Designing a minibinder against serine acetyltransferase

The target is serine acetyltransferase, an enzyme of cysteine biosynthesis. Its site is a largely hydrophobic surface formed by helices and the short loop between them.

Target sequence: MFKTIRHDINWILENDPAARNGFEVILLYPCIHALIMHRIAHGLYKINLKFIARLLSQISRFFTGIEIHPGAQIGKGFFIDHAMGVVIGETAVIGNDVIMYHGVTLGGTGKETGKRHPTIGNNVIIGAGAKVLGNISIGDGVKIGANSVVLKDVPPYCTAVGVPAKIVKVRKED

Starting binder, 74 residues in three helices: SLAEEYEEADRLAISIFFEVLGNAKNGAEFFFYIGLMIFFFAEVGEANEERPLTPKDIRERAEKFREKARALAQ

Predicted starting complex, target first:
């Protein structure tokens, strides 16, 4: 946990030019507060303390405006800029070094009971207000445009924009 | 069953948590107990990563949390 949180702080420092040092990030950044709380809640969730895990998640939501279900699996280096109004569902999987903006939803599309939320790869950027919905895969290095509605898989290193989102650019790995 | 034992440990922890919060006399104590709870559950999660905790381990840790919170409330 401690190494992961240290990486998360460094990731914010690397990607937010307004962030001056780790002390400022720890005290003032709702993203890091929500992420620390989520990593605690996820740990409890994995040992079947599910009510307490949800309670911690709801406390976090109250103070940060960020809702992350304790079942969500989040790799290291997760940064949500501005952050208000983000919703991350129970079966969402997020890789390493991902950047998100306010108002993003990683949600489901129906009453499915199993894996029903997106799987997000590494080094993905998800623009403000984007809705990524269903059991779909977002490949490594993908960029999703602001306010897009993503309902289908997006191959690695693609840019997807629009409602419904369409691939508008394909880049080379790196 | 083992699953039922974990659920019982969860319910005990919940009961103790709300008992401790219910003893808060003002907003400052309320937030202090929230912080103490967060620290406690972070330690539980870390301990389980080192070695799986049994339902008994969880109950014992929850009871110690109750005692600590009561002592600090005095």
């Amino acid at each position: 946990m401690f190494k992961t949180i240290r990486h998360d702080i460094n990731w914010i420092l690397e990607n937010d030019p307004a962030a001056r040092n780790g002390f400022e990030v720890i005290l003032l950044y709702p993203c890091i507060h929500a992420l620390i709380m989520h990593r605690i809640a996820h740990g409890l969730y994995k040992i079947n303390l599910k009510f307490i895990a949800r309670l911690l998640s709801q406390i976090s939501r109250f103070f940060t405006g960020i809702e992350i279900h304790p079942g969500a699996q989040i790799g290291k280096g997760f940064f949500i800029d501005h952050a208000m109004g983000v919703v991350i569902g129970e079966t969402a999987v997020i890789g390493n070094d991902v950047i998100m903006y306010h108002g993003v939803t990683l949600g489901g599309t129906g009453k499915e009971t199993g894996k029903r939320h997106p799987t997000i790869g590494n080094n993905v950027i998800i623009g403000a207000g984007a809705k990524v919905l269903g059991n779909i895969s977002i490949g490594d290095g993908v960029k999703i445009g602001a306010n897009s509605v993503v309902l289908k898989d997006v191959p690695p290193y693609c840019t997807a924009v629009g409602v419904p989102a369409k691939i508008v650019k394909v880049r080379k790995e790196d | 069953s083992l699953a039922e034992e974990y659920e019982e440990a969860d319910r005990l922890a919940i009961s103790i948590f709300f008992e401790v919060l219910g003893n808060a006399k003002n907003g400052a104590e309320f937030f202090f107990y929230i912080g103490l709870m967060i620290f406690f559950f972070a330690e539980v999660g870390e301990a389980n990563e080192e070695r799986p905790l049994t339902p008994k381990d969880i109950r014992e840790r929850a009871e110690k949390f109750r005692e600590k919170a009561r002592a600090l409330a005095q």

All structures and binding outcomes here are computed rather than measured. Each design mutates the template, meaning the best binder so far, which is initially the starting sequence.

1. How does D10F affect recognition of the target? Predicted recognition suffers. Binder D10, in helix 1, rests against target L49 and F51 and hydrogen bonds to the backbone of K50 and F51. Phenylalanine cannot make those bonds, which may be why the variant has no reliable placement.

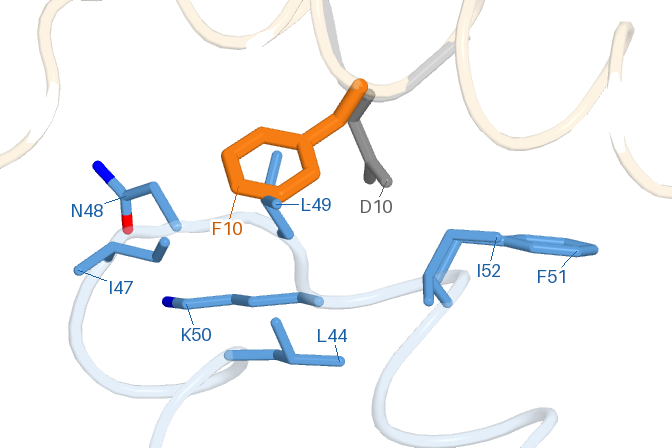
D10F is laid onto the template's pose near target L49, K50 and F51, with the old side chain gray, the new one orange and target residues blue. Only one of the repeated predictions is pictured each time, with dashes for its possible hydrogen bonds; a bond that most other predictions lack is treated as absent in the text.

2. True or false: R61K outperforms the template. False, it is predicted to underperform. Binder R61, in helix 3, has no lasting contact with the target, and the variant's placement is uncertain, so contacts do not explain the loss.

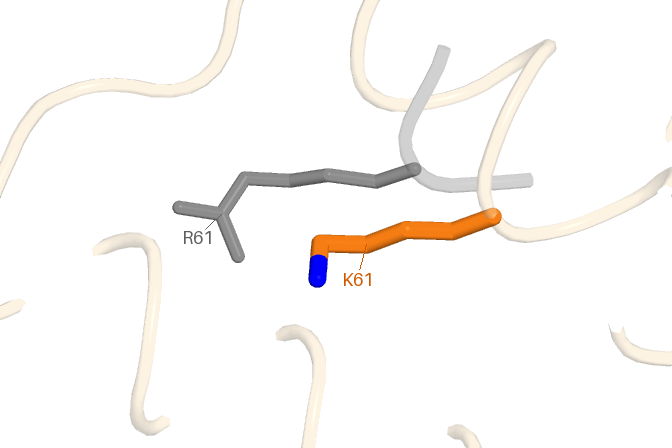
R61K is shown with no target residue close enough to draw.

3. Would you keep F41W or drop it? Either way; predicted binding holds about level, and the template stays. Binder F41, in helix 2, nestles against target L44, I52 and L56. Tryptophan keeps these partners and adds L49, so the larger ring seems tolerated without benefit.

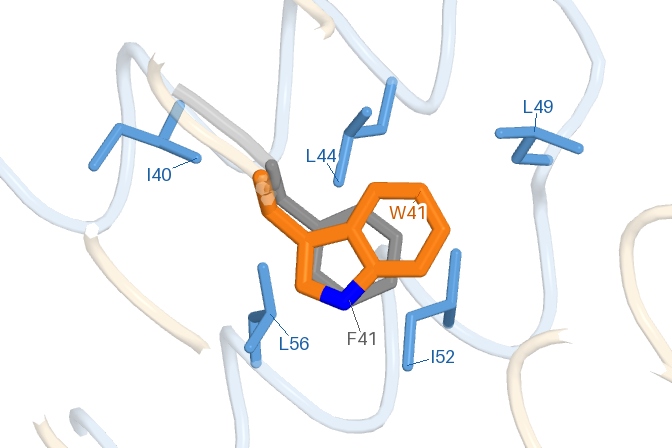
F41W is shown among target L44, L49, I52 and L56.

4. What does A13R do to recognition? It suffers in the prediction. Binder A13, in helix 1, only grazes target I52, and the arginine variant finds no dependable position. A charged group probably suits this hydrophobic patch poorly.

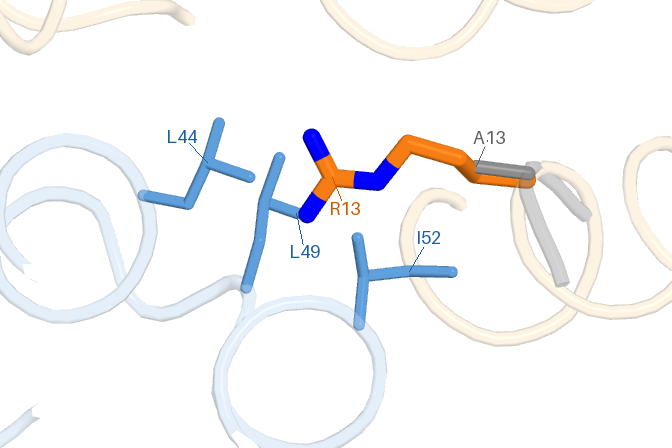
A13R is laid onto the template's pose near target L44, L49 and I52.

5. True or false: V44F+I58L beats the template. False, it is expected to bind less well. Binder V44, in helix 2, meets target L44, while binder I58, in helix 3, meets target L49. The variant cannot be placed with confidence, and neither mutation can be blamed separately.

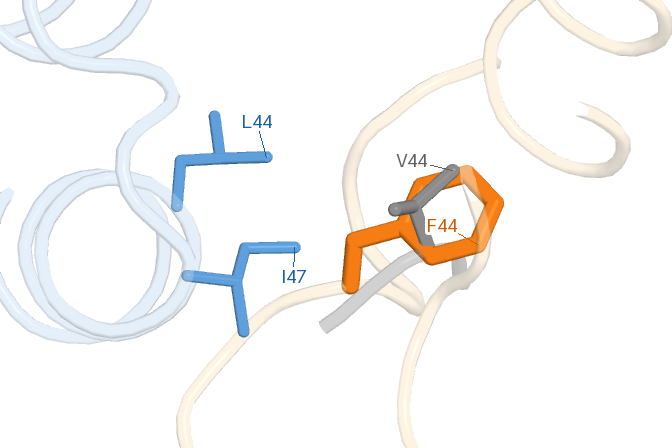
V44F is shown beside target L44 and I47.

6. Is D10I one to keep or drop? Drop it; modelled binding suffers. Isoleucine cannot reproduce the aspartate's hydrogen bonds to the backbone of target K50 and F51, a likely reason that no clear binding arrangement emerges.

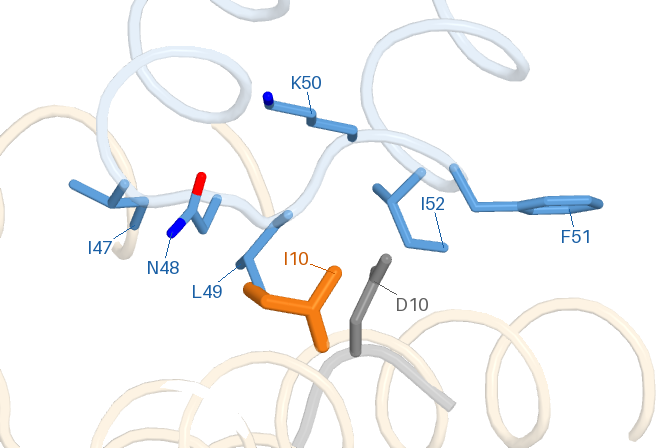
D10I is laid onto the template's pose near target L49, K50 and F51.

7. How does recognition respond to D10N? It is predicted to suffer, and the binder's placement becomes uncertain. Asparagine is close to aspartate in size but neutral, which suggests that negative charge matters beside the backbone NH groups of target K50 and F51.

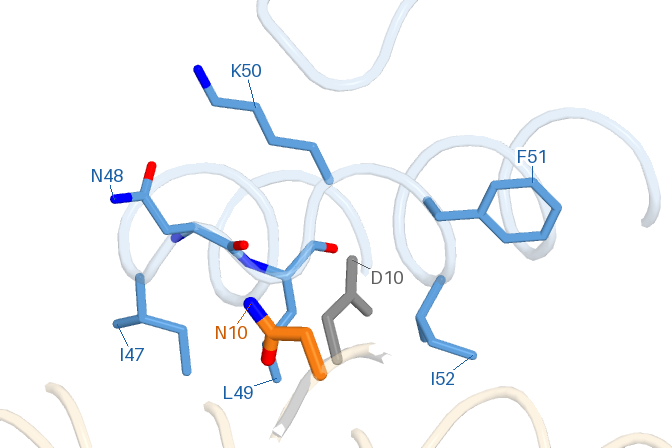
D10N is laid onto the template's pose near target K50, F51 and I52.

8. True or false: A13M outperforms the template. True, by a wide predicted margin, and this design becomes the template. Where alanine merely brushes target I52, methionine lies against target L49, and binder Y6 gains contact with target I47. A flexible, nonpolar chain plausibly fills space that alanine leaves empty, without arginine's charge.

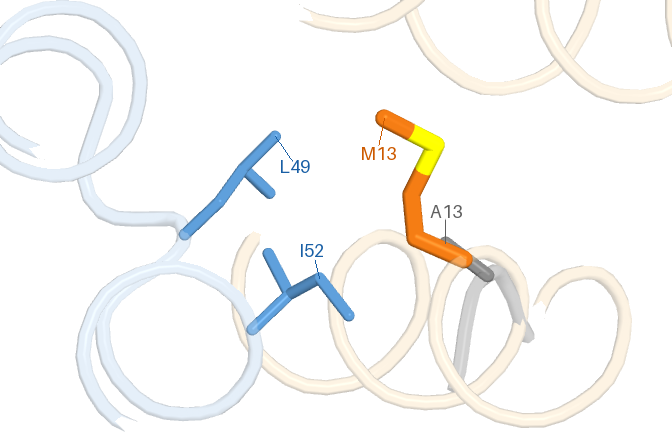
A13M is shown beside target L49 and I52.

9. Would you keep or drop F17E? Drop it; predicted binding falls sharply. In the template, binder F17 in helix 1 covers target I52, L55 and I59. The variant has no trustworthy placement, probably because glutamate offers a charge to a surface that favors a hydrophobic ring.

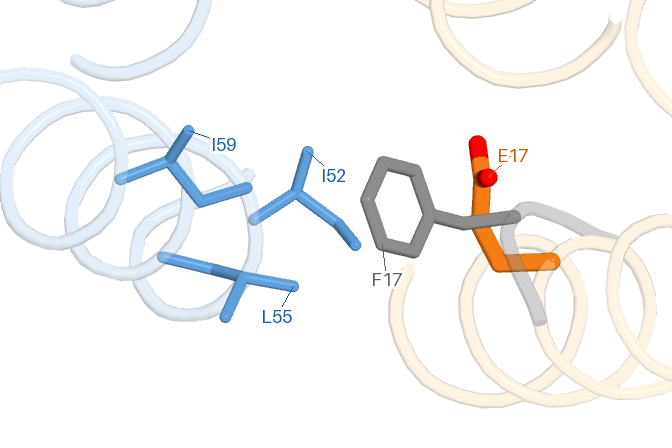
F17E is shown with target I52, L55 and I59.

10. What is the effect of G45V on recognition? Computed recognition improves greatly, making this the template. Binder G45, in helix 2, hardly reaches target G43, whereas valine engages target M1, I40, G43 and L44, apparently filling a gap. Binder F31 and E46 also gain contacts with target F63 and F2, respectively. The improvement comes even though binder V44 leaves target L44 and binder E49 loses its salt bridge to target K46.

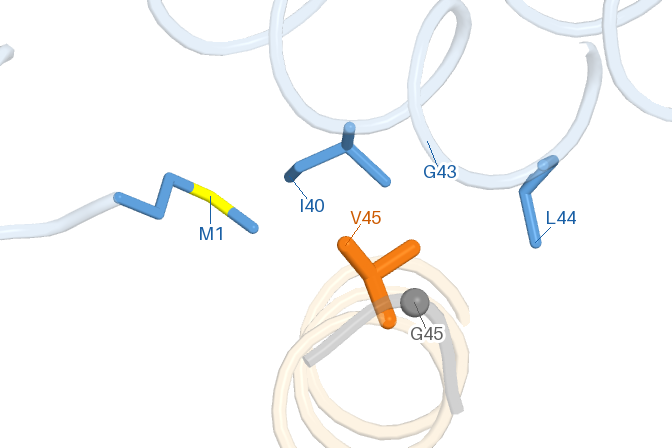
G45V is shown among target M1, I40, G43 and L44.

11. True or false: D10I+N48L binds better than the template. False, it is predicted to do far worse. The binder shifts: its residue 10 loses the backbone hydrogen bonds and moves to target L44 and I52, while its residue 48, in helix 2, trades target I47 for I40. Binder Y6, M13 and I14 lose target N48, L49 and F51, respectively. This fits an anchoring role for the aspartate, though N48L may contribute.

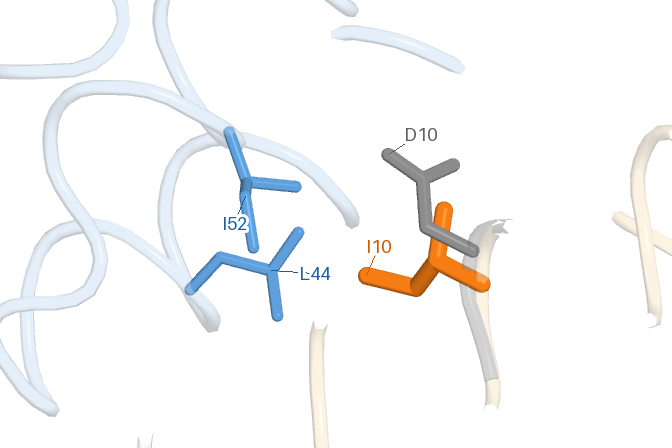
D10I is shown near target L44 and I52, with the old binder laid onto the new pose.

12. Should D10E+M13A be kept or dropped? Drop it; expected binding suffers. Glutamate preserves the template's hydrogen bonds to the backbone of target K50, F51 and I52, but alanine gives up methionine's contact with target L49. Binder Y6 also loses target I47 and N48, and binder F17 loses target I59. Removing methionine is a plausible cause, given design 8, but the mutations are not separated here.

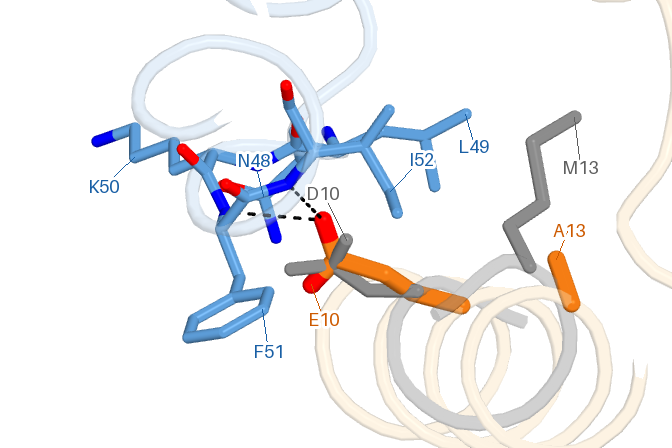
D10E+M13A is shown with target L49, K50, F51 and I52.

13. How does I14T+M37S change recognition? Predicted recognition improves, and both mutations enter the template. At binder position 14, in helix 1, threonine touches target F51 as isoleucine does. At binder position 37, in helix 2, neither the template's methionine nor serine holds a steady contact. The contacts do not explain the gain or show which mutation supplies it.

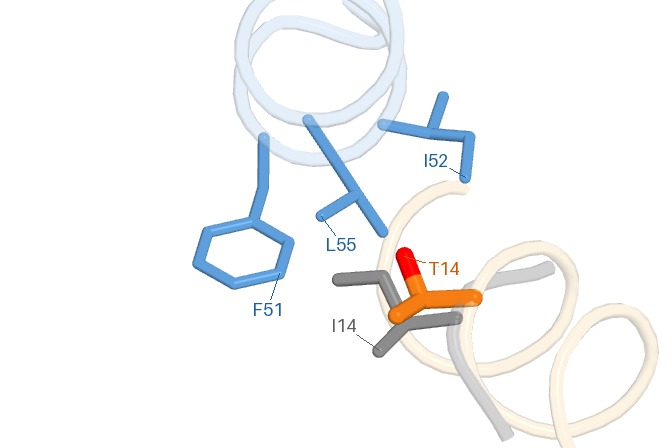
I14T is shown near target F51, I52 and L55.

14. True or false: D10E+E49K improves on the template. False, modelled binding is much poorer. Glutamate retains the aspartate's contacts, and binder residue 49, in helix 2, only skims target M1 before and after. Binder E46 gains target M1, while binder F17 loses target I52. These modest changes hardly account for the loss; glutamate's extra length, the charge reversal or both could matter.

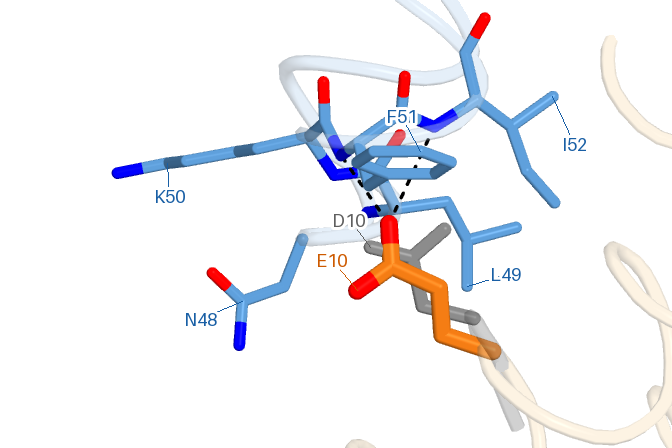
D10E is shown beside target L49, K50, F51 and I52.

15. Would you keep E67D or drop it? Either way; computed binding is about the same, and the template is unchanged. Neither acid at this helix 3 position makes sustained contact with the target.

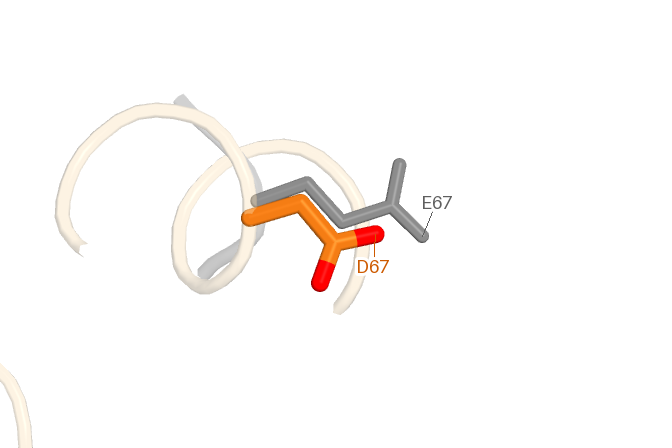
E67D is shown with no target residue near enough to draw.

16. What does F18Y mean for recognition? It looks essentially the same in the prediction, so the template stays. Either ring at this helix 1 position leans on target L55, and the added hydroxyl appears to matter little.

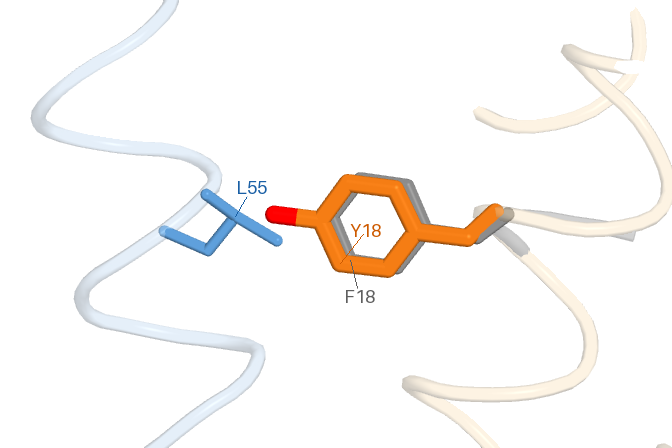
F18Y is shown beside target L55.

17. True or false: D10N+T14I outperforms the template. False, it is predicted to fall far short. Asparagine touches only target L49 and loses the backbone hydrogen bonds, while isoleucine keeps target F51 and adds I52. Binder F17 loses target I59, although binder I38 gains target L56 and binder E49 bonds to the backbone of target M1. The missing aspartate is a likely cause, as in design 7, but T14I may share the cost.

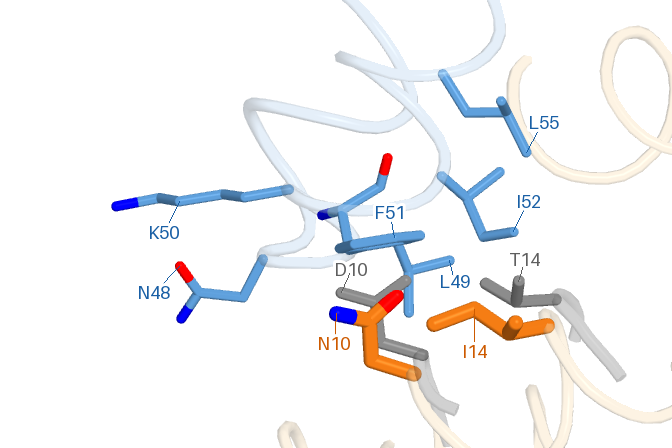
D10N+T14I is shown with target L49, K50, F51, I52 and L55.

The best overall is design 13, which carries A13M+I14T+M37S+G45V and is predicted to bind far better than the start, with a confidently modelled interface.

Its sequence: SLAEEYEEADRLMTSIFFEVLGNAKNGAEFFFYIGLSIFFFAEVVEANEERPLTPKDIRERAEKFREKARALAQ

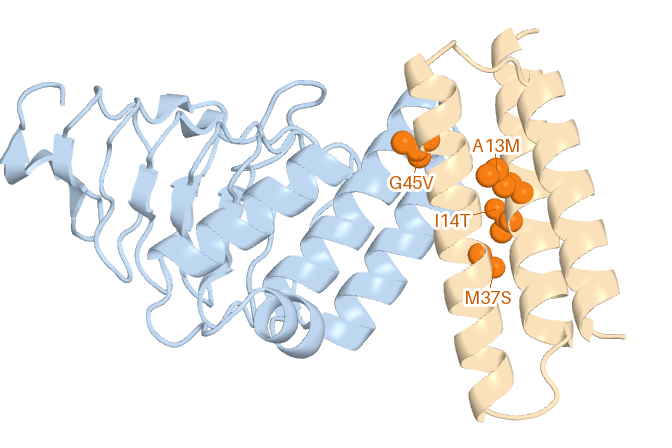
The whole final complex shows the target in pale blue and the binder in pale orange, with side chains that differ from the start as orange spheres.

Against this target, the predictions favor a polar anchor within a broad hydrophobic face. The anchor is binder D10, whose short acidic side chain bonds to the backbone of target K50, F51 and I52. The largest predicted gains come from nonpolar side chains replacing tiny residues: binder M13 against target L49, and binder V45 against target M1, I40, G43 and L44. Aromatic binder residues F17 and F41 together cover target L44, I52, L55, I59 and L56, supported by binder Y6, F18, F31, I38, A42, N48 and I58. Binder T14 and S37 are favored as a pair, and tyrosine at 18 or tryptophan at 41 is tolerated.

The predictions argue against replacing binder D10, although glutamate is tested only alongside other mutations. They also disfavor charged side chains facing the hydrophobic patch, as in A13R and F17E, along with the pair V44F+I58L and the seemingly mild R61K.